# Antibody Fv design against an Acinetobacter DNA breaking-rejoining protein

The target was a DNA breaking-rejoining protein from an unclassified Acinetobacter, possibly a single domain of it.

Target sequence: MKFILIFVLILSGCSNIQNGIFLTKELPTAKLNQKYYFEIKMKEQGIIQDKFYVETNINKESGLVVVPNQGVNFMHSSTIIEGTPKNVGEYNIHISGVARSGLKKFDKTFILIVNE

Starting heavy (HC) and light (LC) variable domains, each numbered sequentially: VH: DVQLQESGPSLVKPSQTLSLTCSVTGDSISDGSWSWIRKFPGNRLEYMGYVRYKGNTYYNPSLKSRISITRDTSKNQYYLDLNSVTTEDTATYYCANYHLSYWGQGTLVTVSA VL: DIVLTQSPATLSVTPGNSVSLSCRASQSVHSALHWYQQKSHESPRLLIKFASQSASGIPSRFSGSGSGTDFTLSINSVETEDFGMYFCQQRLDNPRTFGGGTKLEIK

In silico complex, binder last:
């Protein structure tokens, strides 16, 4: 008697996230009512523009803005956070996408802490 | 080749919920963010919001108490629900990717008694 | 909300001539401004990303310039297929907002 058991091994959760594209590890803390400028830098590998996402809870009331800094064909990419924060607290900047080189996925959340 | 297609009713009565479906082919909605936009008579465009992977959403504050954007990744579809509609919600509704580089054909929804 | 003001509202041009369309933001959007074309009975089509970068498949007669608050879409040697509506959109701040549009029509 032959039972052919086809095990489809679904290795779920094996997202091949390779955040090595980020040269920036973490954001420096900000101080309330003091000018802040920081550039989240990425390696010069290029990114696929229709697969690049920046999401944040920074809004206009925060005193901060998240500014895209994209080179021609997204070969040089960075994300700038600048302004003068008006509120103590914590902000998230989530950057995700696909690099051209090797079609490697990246997915990283940067935390901006605003202290007194 | 990414394609988006809106479907749903073309006529909705005031106070009802407007419900639309966007069917996506050529890409998986499990990754990325997916948008709804509408165009009113007179050519005014309004960005309504998006749903992101893991189910996170953004809604235009002008619609926040009335709008819901959801998805079903097994069907590769995402949805717009707009509650308590009035005649001022008459518009052509579009689904589009986050970057607005791919758009559906649009569907005219008229809100009329 | 960031308000985008497009001018002129209507622009009449003879095919073969060149035109410039203006978009002015109520506050700086840096370079986070996109341009879209919408012909009659069609969906919007992305033309220009980040003020000056052509989208895929867009003819070279379309170009964009500007930063901050003042932006221009230029169309060199307008063709008959170019008539329709043109919209700018800022993507710096939520909600993302659109301009009121410029209608490009045959003179």
């Amino acid at each position: 008697m032959k039972f052919i058991l086809i095990f489809v091994l679904i290795l779920s959760g094996c997202s091949n996230i390779q955040n090595g594209i980020f040269l920036t590890k973490e954001l420096p803390t900000a101080k309330l009512n003091q000018k802040y400028y920081f550039e989240i830098k990425m390696k010069e590998q290029g990114i696929i523009q229709d697969k690049f996402y920046v999401e944040t809870n920074i809004n206009k009331e925060s005193g901060l803005v998240v500014v895209p800094n994209q080179g021609v064909n997204f070969m040089h990419s960075s994300t700038i956070i600048e302004g003068t924060p008006k509120n103590v607290g914590e902000y998230n900047i989530h950057i995700s996408g696909v690099a051209r080189s090797g079609l490697k996925k990246f997915d990283k959340t940067f935390i901006l802490i605003v202290n007194e | 080749d990414v394609q988006l297609q809106e479907s749903g009713p073309s006529l909705v009565k005031p106070s009802q919920t407007l419900s639309l479906t966007c069917s996506v082919t050529g890409d998986s909605i499990s990754d990325g963010s997916w948008s709804w936009i509408r165009k009113f008579p007179g050519n005014r465009l309004e960005y309504m919001g998006y749903v992101r992977y893991k189910g996170n959403t953004y809604y235009n504050p002008s619609l926040k108490s009335r709008i819901s954007i959801t998805r079903d990744t097994s069907k590769n579809q995402y949805y717009l629900d707009l509650n308590s509609v009035t005649t001022e919600d008459t518009a052509t509704y579009y689904c589009a990717n986050y970057h607005l580089s791919y758009w559906g054909q649009g569907t005219l929804v008229t809100v009329s008694a | 909300d960031i308000v985008l003001t497009q001018s002129p509202a209507t622009l009449s041009v003879t095919p073969g001539n060149s035109v410039s369309l203006s978009c002015r933001a109520s506050q700086s959007v840096h370079s986070a401004l996109h341009w879209y074309q919408q012909k009659s009975h069609e969906s919007p089509r992305l033309l220009i990303k980040f003020a000056s970068q052509s989208a895929s498949g867009i003819p070279s007669r379309f170009s964009g310039s500007g930063s901050g608050t003042d932006f221009t879409l230029s169309i060199n040697s307008v063709e008959t297929e170019d008539f329709g509506m043109y919209f700018c959109q800022q993507r710096l701040d939520n909600p993302r907002t659109f301009g009121g549009g410029t209608k490009l029509e045959i003179k």

All structures and binding effects here were predicted by computation, not measured in a laboratory.

## 1. HC G32I and LC F50I

The mutant combining HC G32I and LC F50I was predicted to bind far worse than the starting design. It had no reliable pose. LC F50 in CDR-L2 had rested against target P68, Q70 and F74, while HC G32 in CDR-H1 had only grazed target Y53. Isoleucine may have been a poor substitute for the flat ring, or too bulky for the glycine site.

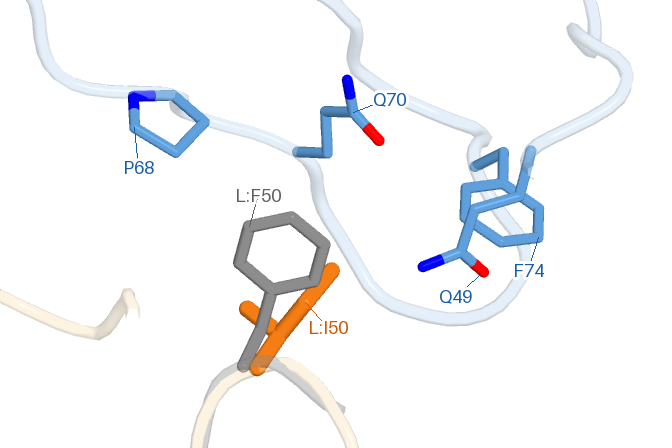
LC F50I near target Q49, P68, Q70 and F74, with the old side chain gray, the new one orange and target residues blue. Each close-up shows one of several predicted models, with close polar atoms joined by dashes; some don't hold up in repeat predictions, and the text doesn't count them.

## 2. HC D27T and HC G32N

With HC D27T and HC G32N, computed binding went down sharply. HC D27 in CDR-H1 had formed a salt bridge with target K51, which neutral threonine could not provide. Asparagine might also have strained the loop, but the mutant's placement was too uncertain to separate these effects.

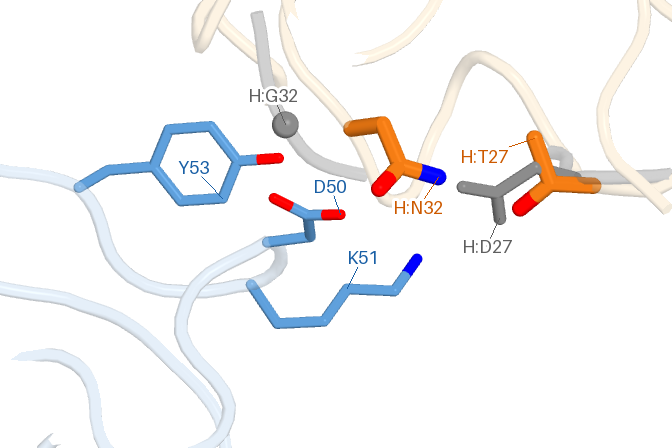
HC D27T and G32N overlaid on the incumbent's pose, near target D50, K51 and Y53.

## 3. LC A32W and LC K49N

Pairing LC A32W with LC K49N was computed to be strongly unfavorable. LC A32 in CDR-L1 had sat against target P68, and framework residue LC K49 had hydrogen-bonded to target Q49. No dependable complex emerged. Tryptophan may have crowded the proline, or asparagine may have been too short to keep the bond.

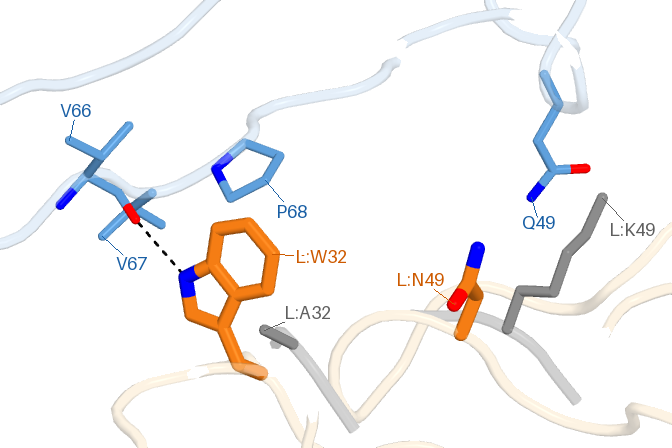
LC A32W and K49N near target Q49, V66, V67 and P68.

## 4. LC A32Q

LC A32Q left predicted binding about the same, and the incumbent stayed. Glutamine kept alanine's contact with target P68, reached target V67 and hydrogen-bonded to the P68 backbone. However, HC S33 and H99 lost their packing against target Y53, and LC F50 lost touch with target P68. The gains and losses plausibly cancelled.

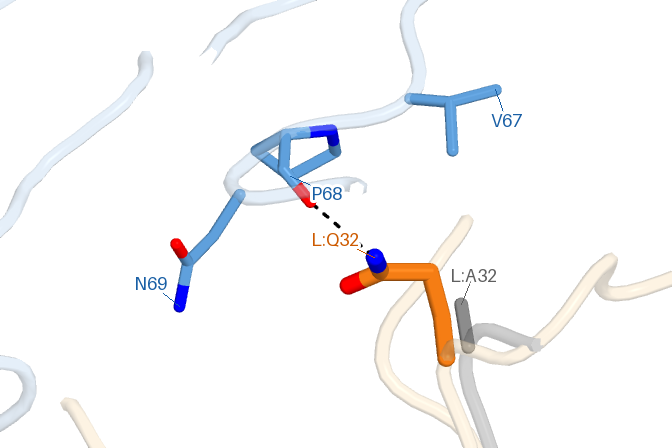
LC A32Q near target V67, P68 and N69.

## 5. HC H99S

The HC H99S mutant underperformed badly in silico. This CDR-H3 histidine had hydrogen-bonded to the backbone of target loop residues Q49 and F52 and lain against target D50 and Y53. Serine, which gave no trustworthy pose, probably lacked the reach and ring surface to do the same.

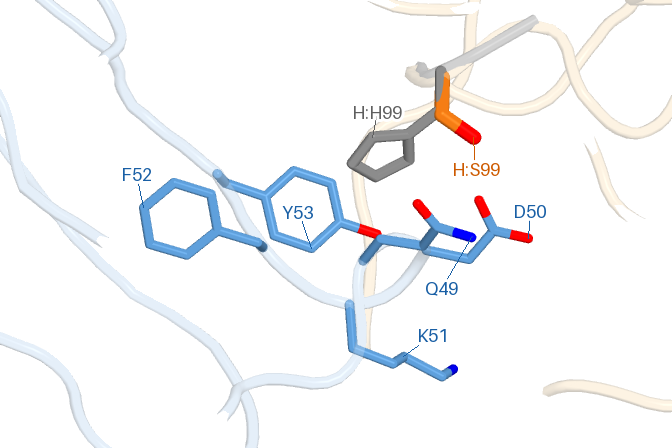
HC H99S overlaid on the incumbent's pose, near target Q49, D50, K51, F52 and Y53.

## 6. HC Y102R and LC L92Y

Together, HC Y102R and LC L92Y were predicted to bind worse. HC Y102 in CDR-H3 had made only marginal contact with target D50, whereas LC L92 in CDR-L3 had covered target V65 and V67. Leucine suits such a hydrophobic strand surface, and tyrosine may have fitted less well. The pose was uncertain, however, and either replacement could have been responsible.

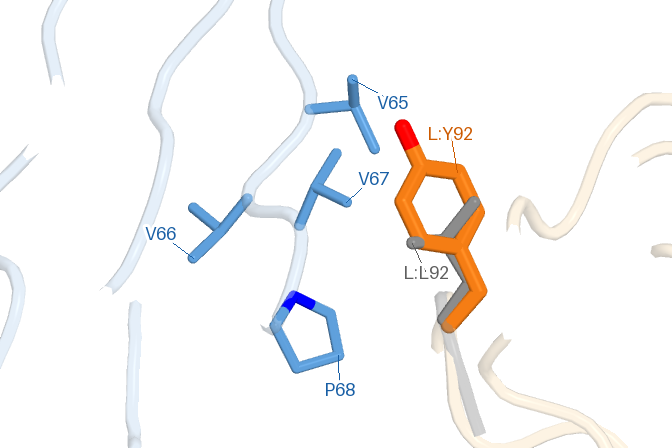
LC L92Y overlaid on the incumbent's pose, near target V65, V66, V67 and P68.

## 7. HC R52H and HC Y98V

HC R52H with HC Y98V sent computed binding far down. HC R52 in CDR-H2 had formed a salt bridge with target E55 and hydrogen bonds with target H94 and S96. Both it and HC Y98 in CDR-H3 had leaned on target Y53. A shorter, mostly neutral histidine and a small valine probably could not sustain this network, though no clear pose was available to confirm it.

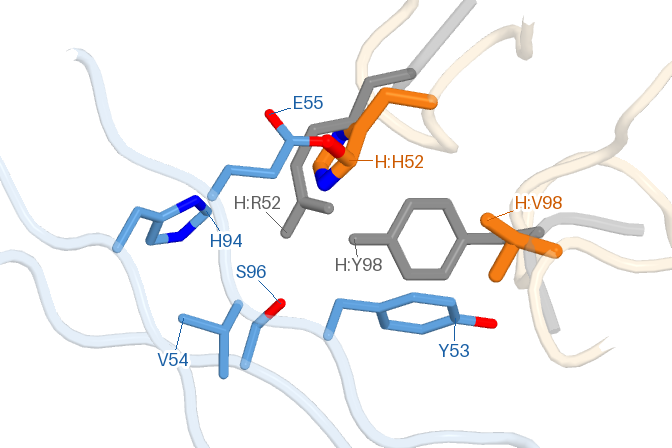
HC R52H and Y98V near target Y53, V54, E55, H94 and S96.

## 8. HC D27S

On its own, HC D27S was computed to be highly unfavorable. The Fv could no longer be placed with confidence. Serine remained polar but lacked the charge that had paired with target K51, suggesting that this salt bridge was an anchor.

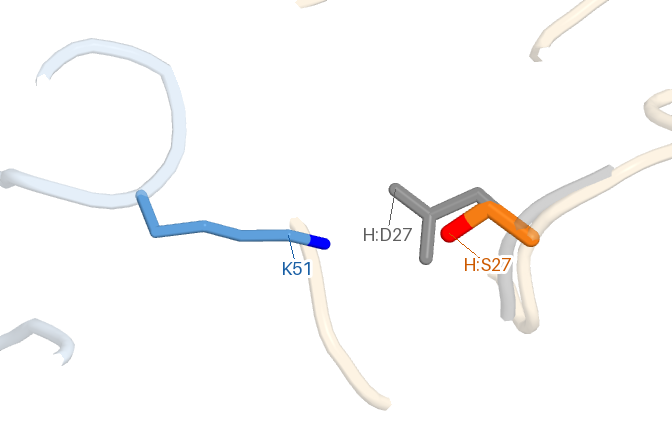
HC D27S overlaid on the incumbent's pose, near target K51.

## 9. HC Y102L

HC Y102L underperformed the incumbent in silico. Tyrosine had just brushed target D50, and leucine made no consistent target contact. Elsewhere, HC H99 lost its packing against target Y53, and LC K49 took over from LC F50 in touching target F74. The tyrosine may therefore have helped position other interface residues.

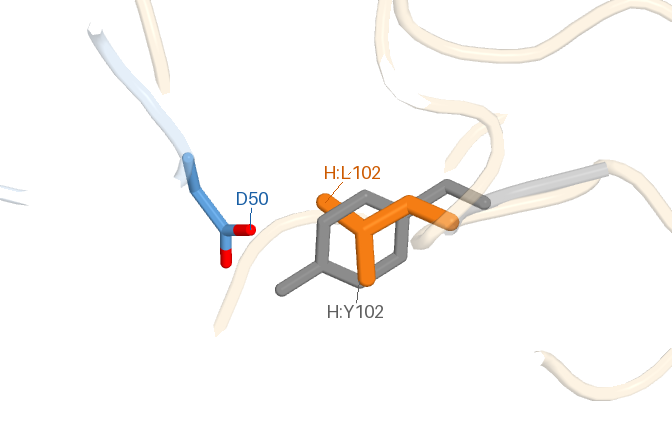
HC Y102L near target D50.

## 10. HC D27G

The HC D27G mutant was predicted to bind much worse. Glycine left no side chain to pair with target K51, and the pose became unreliable. Threonine, serine and glycine all lacked aspartate's charge, making its loss the simplest shared explanation.

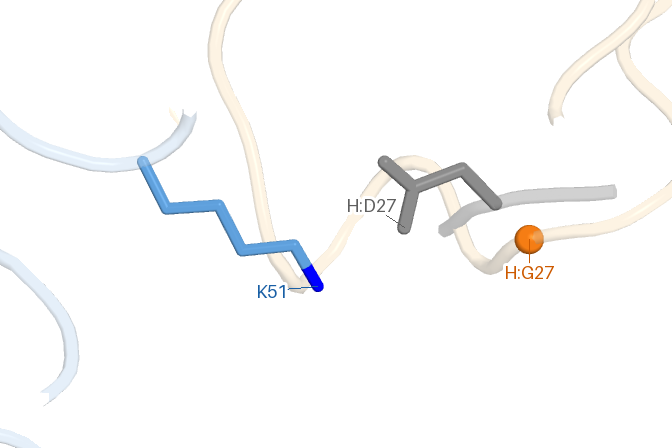
HC D27G near target K51.

## 11. LC H30Y

With LC H30Y, computed binding went up greatly, and this mutant became the incumbent. The CDR-L1 histidine had touched only target V67. Tyrosine kept that contact, extended to target V65 and E82, and hydrogen-bonded to E82. It seemed well matched to these strands, offering a ring for the valines and a hydroxyl for the neighboring carboxylate.

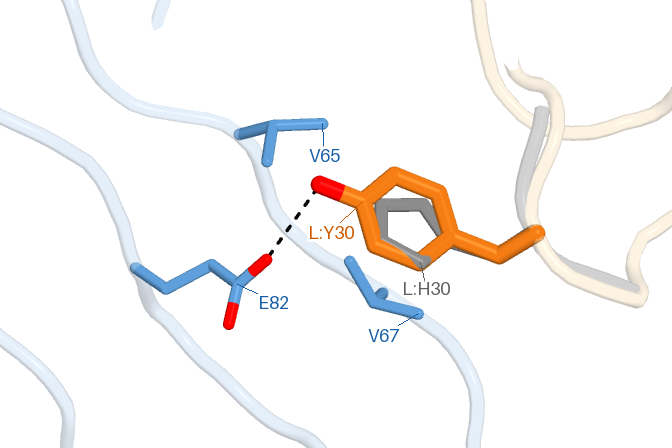
LC H30Y near target V65, V67 and E82.

## 12. HC H99S

Tried on the incumbent carrying LC Y30, HC H99S was again predicted to bind far worse. No credible pose remained. The added LC contacts apparently could not compensate for losing histidine's hold on the backbone of target Q49 and F52.

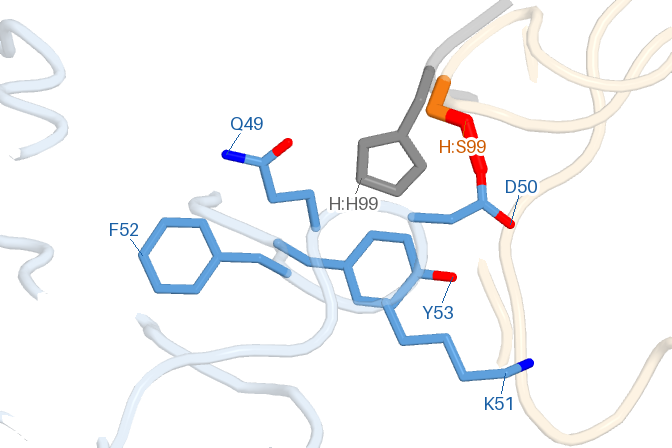
HC H99S near target Q49, D50, K51, F52 and Y53.

## 13. HC S33H

HC S33H performed about as well as the incumbent in silico and was not kept. Like serine, the CDR-H1 histidine touched target Y53, and it added a hydrogen bond to target E55. Losses elsewhere may have offset this: the hydrogen bond from HC R52 to target H94, a salt bridge from LC D1 to target K60, and the contact of LC A32 with target P68.

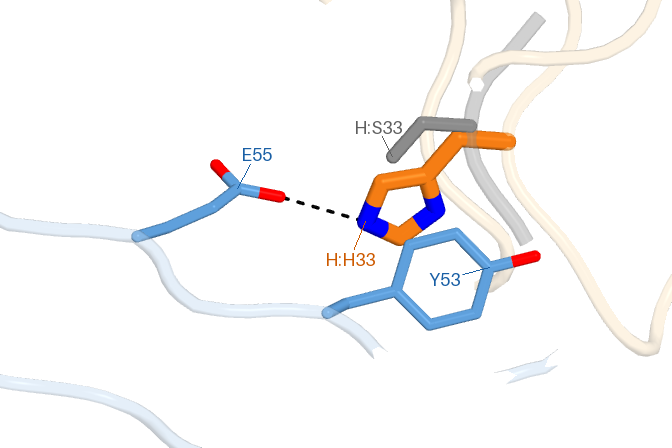
HC S33H near target Y53 and E55.

## 14. HC S33H and HC Y53K

Combining HC S33H with HC Y53K was computed to be favorable, and both replacements joined LC H30Y in the incumbent. HC Y53 in CDR-H2 had hydrogen-bonded to target H94 and D107. Lysine instead lay against target Y53 and hydrogen-bonded to target S96. HC H33 retained serine's contact with target Y53, while HC R52 again lost its bond to target H94.

Since S33H alone had made little difference, the gain appeared to require the change at HC position 53. Whether Y53K would have sufficed alone was not tested.

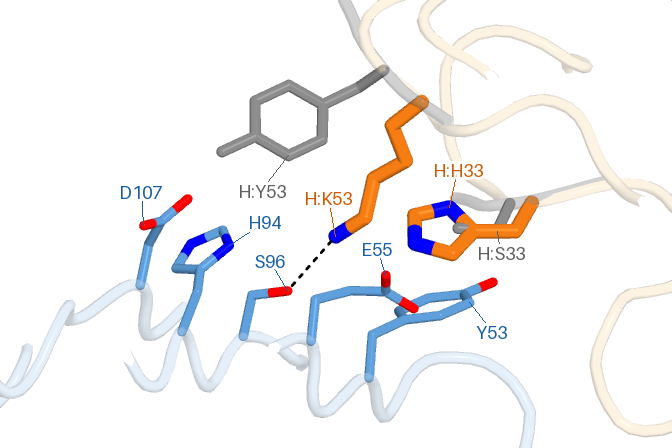
HC Y53K and S33H near target Y53, E55, H94, S96 and D107.

## 15. HC K53N

Computed binding was roughly unchanged by HC K53N, so lysine was retained. Asparagine gave up the contacts with target Y53 and S96 and formed no lasting ones of its own. Lysine's contacts therefore did not explain the previous gain, which may have come from removing the bulky tyrosine in the presence of HC H33.

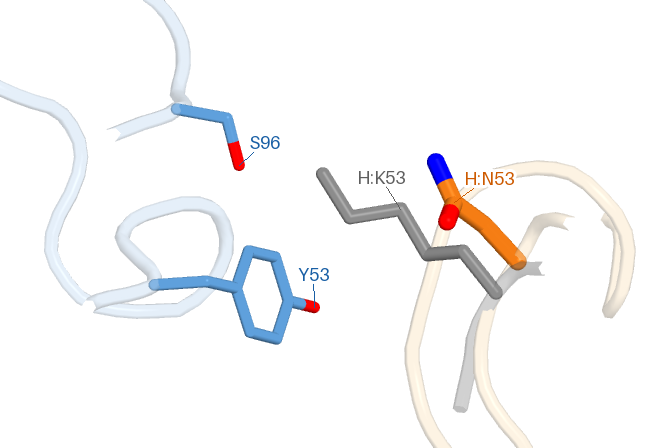
HC K53N near target Y53 and S96.

## 16. LC Y30H and LC Q53E

The mutant with LC Y30H and LC Q53E was predicted to bind far worse. Its pose was unresolved. Restoring histidine removed the tyrosine that had reached target V65 and E82, which probably explained at least part of the drop. LC Q53 in CDR-L2 had hydrogen-bonded to the backbone of target Q70. Glutamate lacks glutamine's amide donor, but its effect was not isolated.

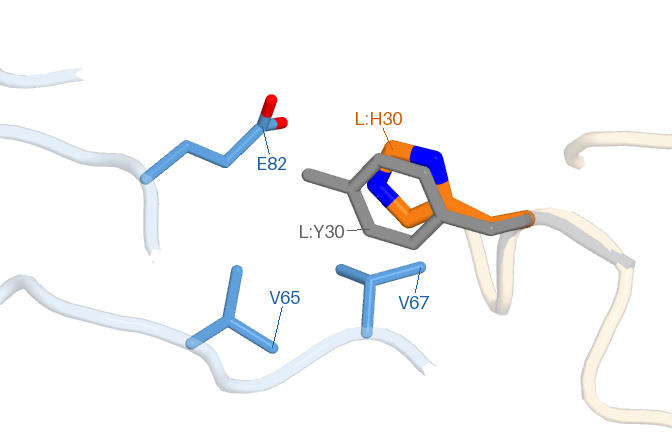
LC Y30H overlaid on the incumbent's pose, near target V65, V67 and E82.

## 17. HC N97Q and HC S101E

HC N97Q with HC S101E, both in CDR-H3, underperformed in silico. At HC position 97, asparagine and glutamine alike only skimmed target D50. HC S101 had hydrogen-bonded to that aspartate, whereas glutamate put a negative charge beside it. Repulsion was the likeliest cause, although neither replacement was tested alone.

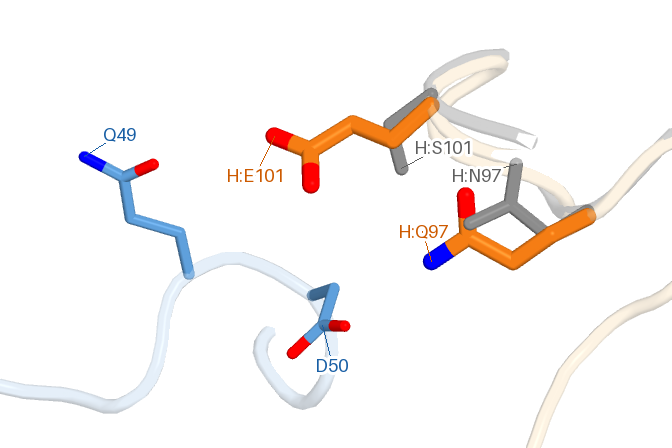
HC S101E and N97Q near target Q49 and D50.

## Final design

The best design carried HC S33H, HC Y53K and LC H30Y. It had a confidently modelled interface and was predicted to bind far better than the starting Fv.

Final sequences: VH: DVQLQESGPSLVKPSQTLSLTCSVTGDSISDGHWSWIRKFPGNRLEYMGYVRKKGNTYYNPSLKSRISITRDTSKNQYYLDLNSVTTEDTATYYCANYHLSYWGQGTLVTVSA VL: DIVLTQSPATLSVTPGNSVSLSCRASQSVYSALHWYQQKSHESPRLLIKFASQSASGIPSRFSGSGSGTDFTLSINSVETEDFGMYFCQQRLDNPRTFGGGTKLEIK

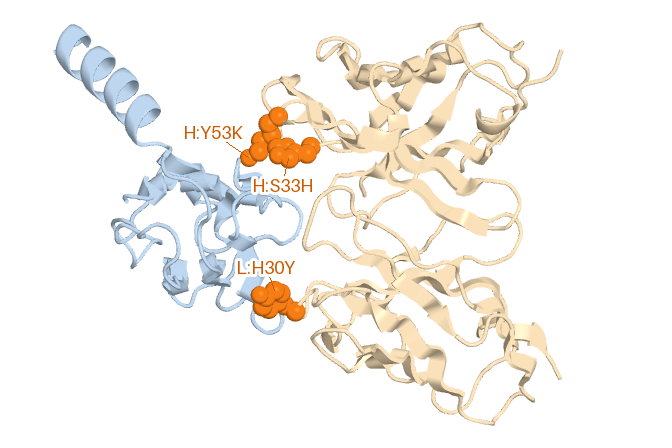
The final complex, with the target pale blue, the binder pale orange and side chains that differ from the start as orange spheres.

## What the target wanted

Along the target loop from Q49 to F52, the predictions favored aspartate at HC 27 opposite K51, histidine at HC 99 to bond with the backbone, and a small neutral donor at HC 101 beside D50. Around target Y53 and E55, the best model kept HC R52 for the salt bridge and HC Y50 and Y98 for packing and hydrogen bonds. Histidine at HC 33 was favored together with lysine or asparagine at HC 53.

The clearest predicted gain came from tyrosine at LC 30, which spanned target V65, V67 and E82. Hydrophobic LC L92 and F50 covered the surface from target V65 to F74, and LC K49 and Q53 supplied hydrogen bonds, although none of these was varied alone. LC 32 accepted alanine or glutamine.

The predictions argued against removing the charge at HC 27, shrinking HC H99 to serine, or replacing HC Y102 despite its minimal contact. More tentatively, from paired replacements, they disfavored an acid beside target D50, larger residues at HC 32 and tryptophan at LC 32.